The target is an HMA domain-containing protein.

Target sequence: MANITLTVKGMSCMGCVKSVKGVLEAIKGVSKVDVDLASGKTIIEYDAPIDVSVFEKAIDEAGFEVEQ

Starting antibody Fv, numbered sequentially along its heavy (H:) and light (L:) chains: VH: QITLKESGPTLVKPTQTLTLTCSFSGFSLSTSRVWAGWIRQPPGKALEWLALINHDDEKHHTTSLKTRLTISKDTSKNQVVLTMTNMDPVDTATYYCARTGEGASFWYDRFAIWGQGTTVTVSS VL: ELVLTQPPSVSAAPGQKVTISCSGSSSNFEYQAVSWYQQLPGTAPKLLIYDDDKRPSGIPDRFSGSKSGTSATLGITGLQTGDEADYYCGTVDMISQVAVFGGGTELTVL

All structures and changes in binding described here come from computation, not measurement.

Q: What happens when the starting design takes H:S105I, L:Y31R and L:Q32N?

A: The variant scores below the start. Originally, H:Ser105 hydrogen-bonds to the backbone of target Val30, L:Tyr31 rests against target Val54 and shares a backbone hydrogen bond with target Lys28, and L:Gln32 only grazes the target. Isoleucine lacks the hydroxyl and arginine brings charge near a hydrophobic residue. Either could hurt, but the variant cannot be placed reliably.

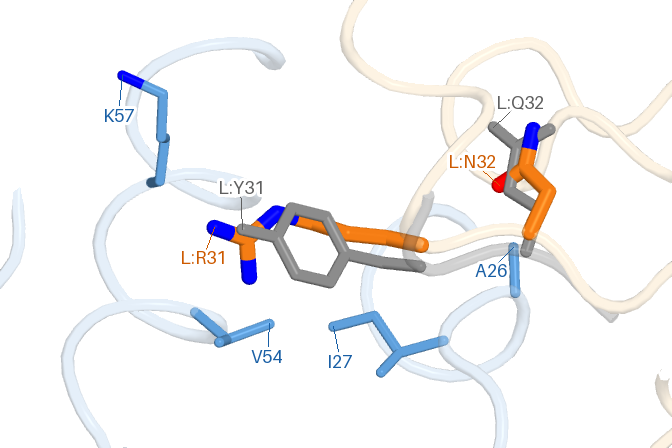
L:Y31R and L:Q32N are overlaid on the earlier pose, with old side chains gray, new ones orange, and target Ala26, Ile27, Val54 and Lys57 blue. Throughout, dashed lines are the polar contacts of just the one model drawn; the text goes by what most predictions agree on, which may be fewer bonds.

Q: How do L:Q32Y, L:M94F and L:Q97P compare with the start?

A: They are predicted to be deleterious. In the starting CDR-L3, L:Met94 lies against target Val23 and L:Gln97 against target Gly22. A rigid phenyl ring or a backbone-constraining proline may fit this helix poorly, though the new contacts are uncertain.

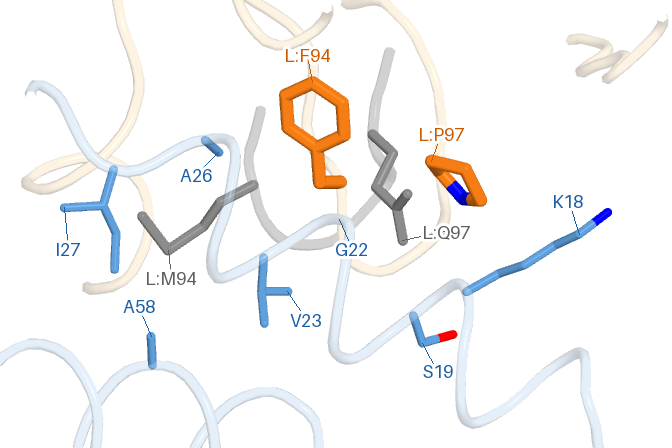
L:M94F and L:Q97P appear beside target Gly22, Val23, Ala26 and Ile27.

Q: What about H:F106I, L:A33K and L:Q97H?

A: This variant comes out behind the start in the prediction. H:Phe106 initially covers target Ile27, Lys28 and Val30, while L:Ala33 touches that same lysine. With no dependable model of the variant, repulsion between L:Lys33 and target Lys28 is only one possible cause.

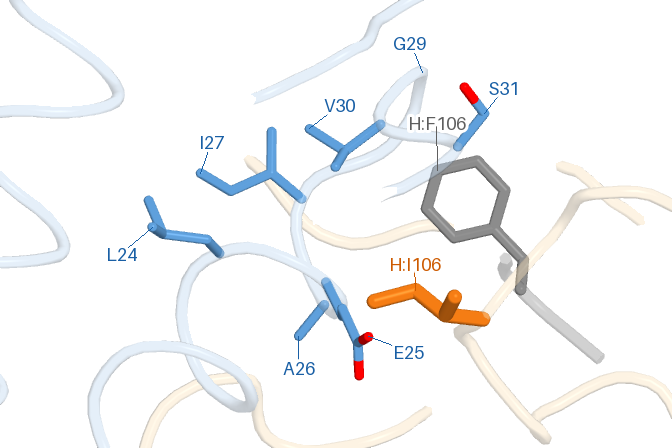
H:F106I is laid onto the earlier pose near target Glu25, Ile27 and Val30.

Q: How does the start respond to H:S105I, L:A33L and L:Q97V?

A: It becomes a poorer predicted binder. The serine hydroxyl near target Val30 is removed, and leucine may crowd target Lys28 where alanine fits. These are inferences from the starting structure, since the new arrangement is unresolved.

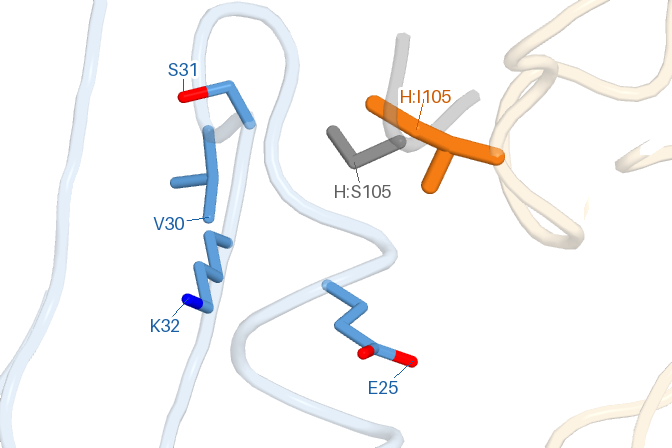
H:S105I is superimposed on the earlier pose by target Glu25, Val30 and Ser31.

Q: What is the effect of H:E58I, L:Q32I and L:Q97F?

A: Together they score below the start. H:Glu58 forms a salt bridge with target Lys21 that isoleucine cannot make, and phenylalanine may be too bulky beside target Gly22. No trustworthy pose is available to separate these possibilities.

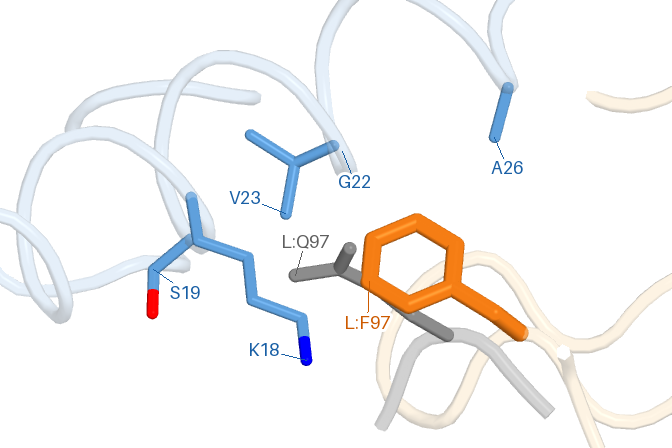
L:Q97F is shown with target Lys18, Ser19, Gly22 and Val23.

Q: Where do H:S105E, L:S27R and L:Y31I leave the design?

A: They leave it behind the start in the prediction. L:Ser27 has no stable contact to lose, but the other mutations replace residues touching target Val30, Ser31, Lys28 and Val54. Disturbing those contacts may be the cost, although the variant's placement is unclear.

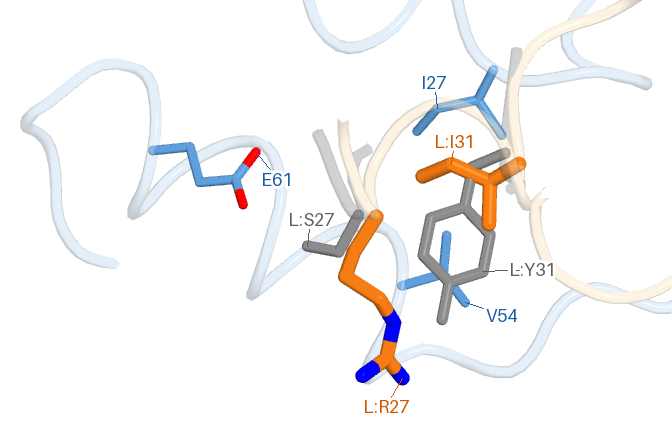
L:Y31I and L:S27R are drawn with target Ile27, Val54 and Glu61.

Q: What follows from H:S105A, L:S27W and L:D51Y?

A: The variant scores far above the start and becomes the current lead, carrying all three mutations forward. L:Trp27 reaches target Lys57 and Glu61, where serine made no lasting contact. L:Tyr51 trades a backbone hydrogen bond involving target Lys28 for packing against that lysine and a hydrogen bond to the backbone of target Gly29. Both rings plausibly suit the nonpolar stems of long, charged side chains.

Elsewhere, L:Met94 gains contact with target Ile27, and L:Gln97 hydrogen-bonds to the backbone of target Gly22. H:Ala105 no longer holds the target, and the H:Glu58 salt bridge disappears. The light chain's gains appear to outweigh these losses, but no single mutation can take the credit.

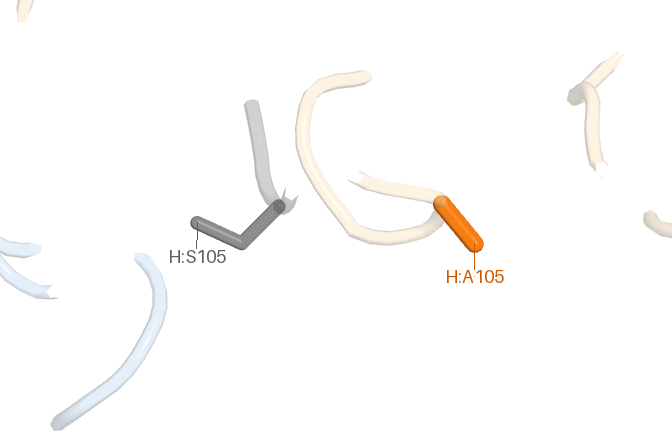
H:S105A is shown with the old binder laid onto the new pose and no target residue near enough to draw.

Q: What does L:D52Y alone do to the current lead?

A: It is predicted to be strongly deleterious. L:Asp52 sits against target Lys28 and forms a salt bridge with it. The variant has no reliable pose, but tyrosine cannot supply a negative charge, so losing that pairing is a likely cause, perhaps along with crowding.

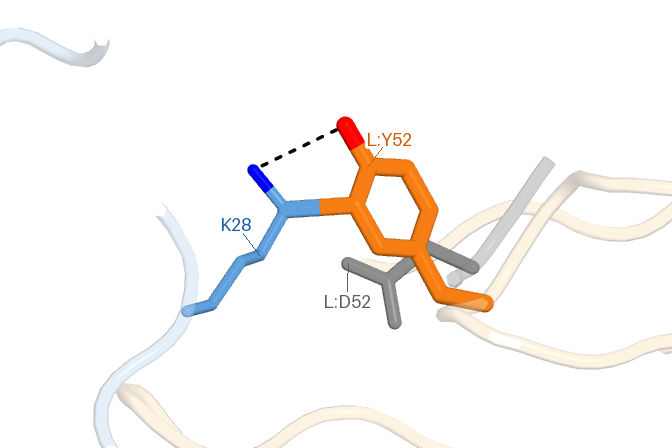
L:D52Y appears next to target Lys28.

Q: How does L:Y31M fare?

A: It scores below the current lead. Methionine keeps both the backbone hydrogen bond to target Lys28 and the contact with target Val54. However, L:Met94 loses target Ile27, while H:Tyr108 picks up target Ala26. The tyrosine ring at L:31 may therefore help position the surrounding interface.

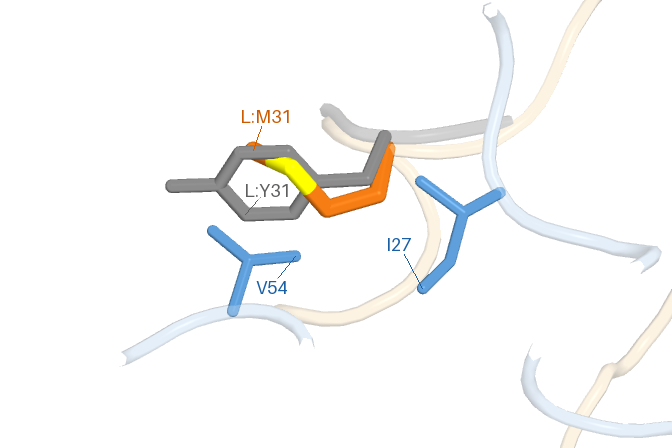
L:Y31M is shown beside target Ile27 and Val54.

Q: What comes of combining H:F106M, L:Y31R and L:Q97L?

A: The result is a much poorer predicted binder than the current lead. H:Phe106 now leans on target Glu25, and methionine keeps that contact while adding target Ala26. L:Arg31 retains the tyrosine's contacts but places a charge near target Val54. L:Leu97 still touches target Gly22 without hydrogen-bonding to it. The added charge and missing bond are both plausible penalties.

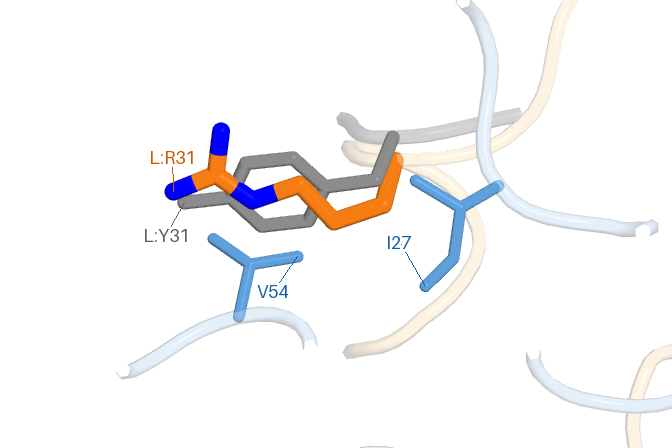
L:Y31R is drawn near target Ile27 and Val54.

Q: And H:F106Y with L:Y31T and L:Q97R?

A: This set falls far behind the current lead in the prediction. Threonine offers target Val54 less surface than tyrosine does, and arginine may be too long to reproduce glutamine's bond to target Gly22. The modelled complex is too uncertain to confirm either idea.

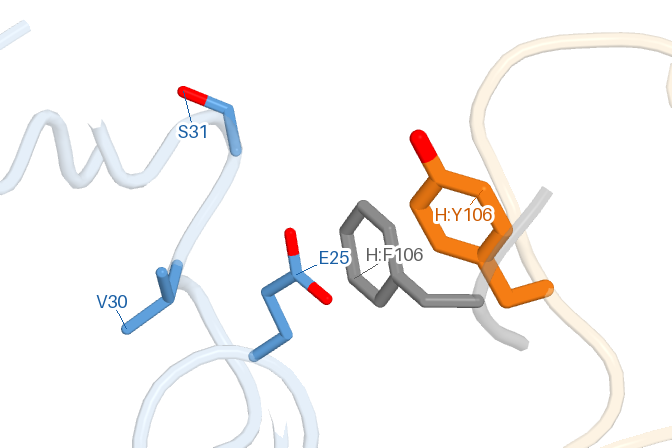
H:F106Y is overlaid on the earlier pose with target Glu25, Val30 and Ser31.

Q: How do H:F106I, L:Y51F and L:I95L affect predicted binding?

A: They are predicted to be deleterious relative to the current lead. Lacking the hydroxyl, L:Phe51 loses the bond to target Gly29 and only brushes target Lys28. H:Ile106 scarcely reaches target Glu25, while L:Leu95 preserves the contact with target Glu61. L:Met94 also loses target Ile27. The hydroxyl probably matters, though it is not tested alone.

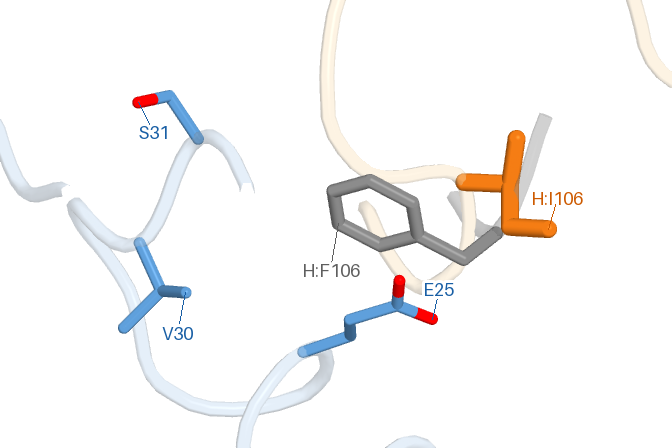
H:F106I appears with target Glu25, Val30 and Ser31.

Q: What happens with H:W107H, L:M94V and L:Q97T?

A: The variant scores far below the current lead. H:Trp107 has no persistent target contact, whereas L:Met94 and L:Gln97 engage target Ile27 and Gly22. Shorter, branched replacements may fail to reach these partners, but their positions cannot be modelled with confidence.

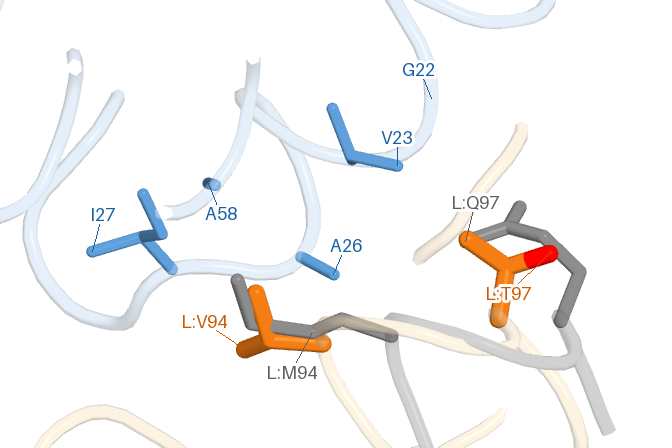
L:M94V and L:Q97T are shown by target Gly22, Val23, Ile27 and Ala58.

Q: How does a variant with L:W27S, L:Y31D and L:M94E compare?

A: It is a far poorer predicted binder than the current lead. It removes the tryptophan lying along target Lys57 and Glu61, and puts acids at positions facing target Val54 and Ile27. Its pose is undetermined, but burying charges against those hydrophobic residues would be expected to cost binding.

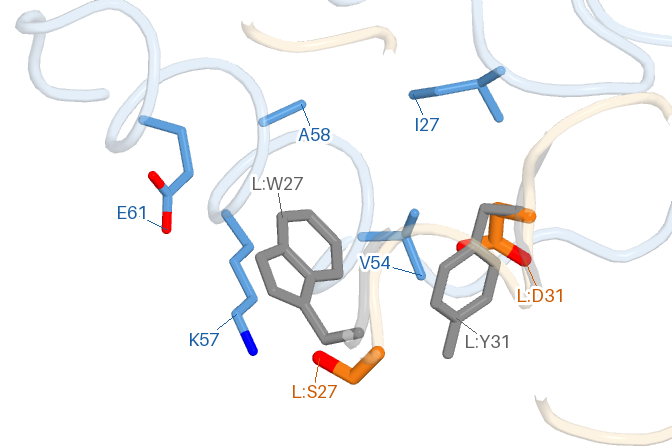
L:Y31D and L:W27S are laid onto the earlier pose near target Ile27, Val54, Lys57 and Glu61.

Q: What is the effect of H:F106A by itself?

A: It is predicted to be roughly neutral, and the current lead keeps phenylalanine. Alanine gives up nearly all contact with target Glu25, suggesting that the ring contributes little here. The losses in recent variants that changed H:106 may thus stem from their other mutations.

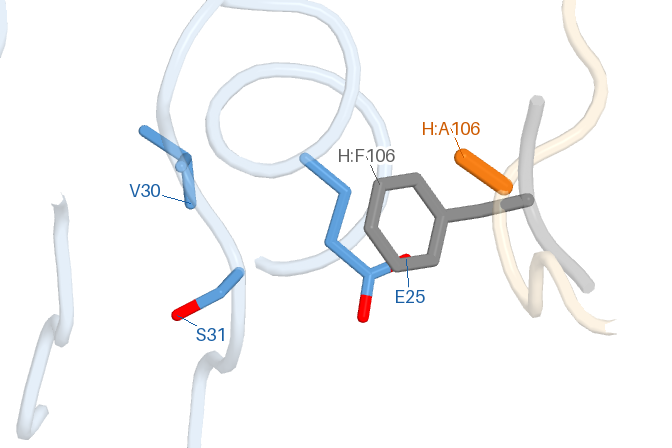
H:F106A is drawn beside target Glu25, Val30 and Ser31.

Q: What about L:Y51Q, L:M94I and L:Q97Y?

A: They come out far behind the current lead in the prediction. The replaced residues supply hydrogen bonds to target Gly29 and Gly22 and nonpolar contact with target Ile27. Differently shaped side chains may miss these partners, although no firm pose shows what happens.

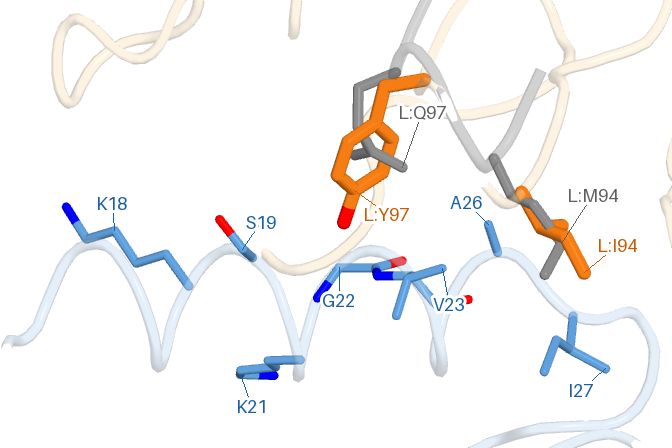
L:Q97Y and L:M94I appear near target Lys21, Gly22, Val23 and Ile27.

Q: How does L:Q32L fare on its own?

A: It is predicted to be beneficial, and the variant becomes the current lead. Glutamine only skims target Ala26 and Lys28, whereas leucine settles against Ala26. A nonpolar side chain probably suits the alanine's methyl group better than an amide does.

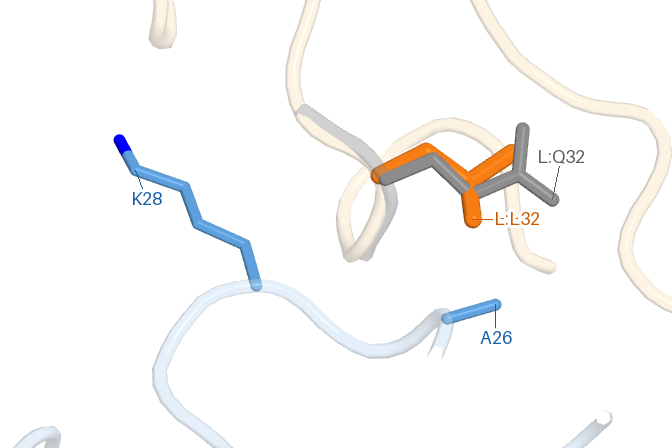
L:Q32L is shown with target Ala26 and Lys28.

The best design overall carries H:S105A, L:S27W, L:Q32L and L:D51Y. It is a far better predicted binder than the start, with a confidently modelled interface.

Final sequence: VH: QITLKESGPTLVKPTQTLTLTCSFSGFSLSTSRVWAGWIRQPPGKALEWLALINHDDEKHHTTSLKTRLTISKDTSKNQVVLTMTNMDPVDTATYYCARTGEGAAFWYDRFAIWGQGTTVTVSS VL: ELVLTQPPSVSAAPGQKVTISCSGSSWNFEYLAVSWYQQLPGTAPKLLIYYDDKRPSGIPDRFSGSKSGTSATLGITGLQTGDEADYYCGTVDMISQVAVFGGGTELTVL

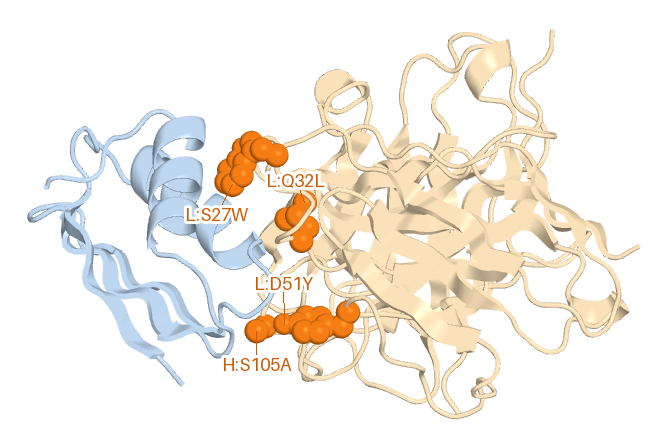
The whole final complex shows the target in pale blue, the binder in pale orange and the side chains that differ from the start as orange spheres.

Against this target, the predictions favor an interface carried by the light chain, with aromatic and nonpolar side chains covering the target's helices. L:Trp27 spans target Val54, Lys57, Ala58 and Glu61, while flexible L:Met94 reaches target Val23, Ala26, Ile27 and Ala58. L:Tyr31, L:Leu32 and L:Ile95 meet target Val54, Ala26 and Glu61, respectively.

They also favor specific polar partners: acidic L:Asp52 for target Lys28, the ring and hydroxyl of L:Tyr51 for target Lys28 and Gly29, and the amide of L:Gln97 for the backbone of target Gly22. The ring of H:Phe106 appears dispensable.

The clearest changes to avoid, each tested alone, are trading the acid at L:52 for tyrosine and the ring at L:31 for methionine. On the weaker evidence of combined mutations, the predictions also disfavor charge at L:31 or L:94, larger residues at L:33, and replacing L:Tyr51, L:Met94 or L:Gln97.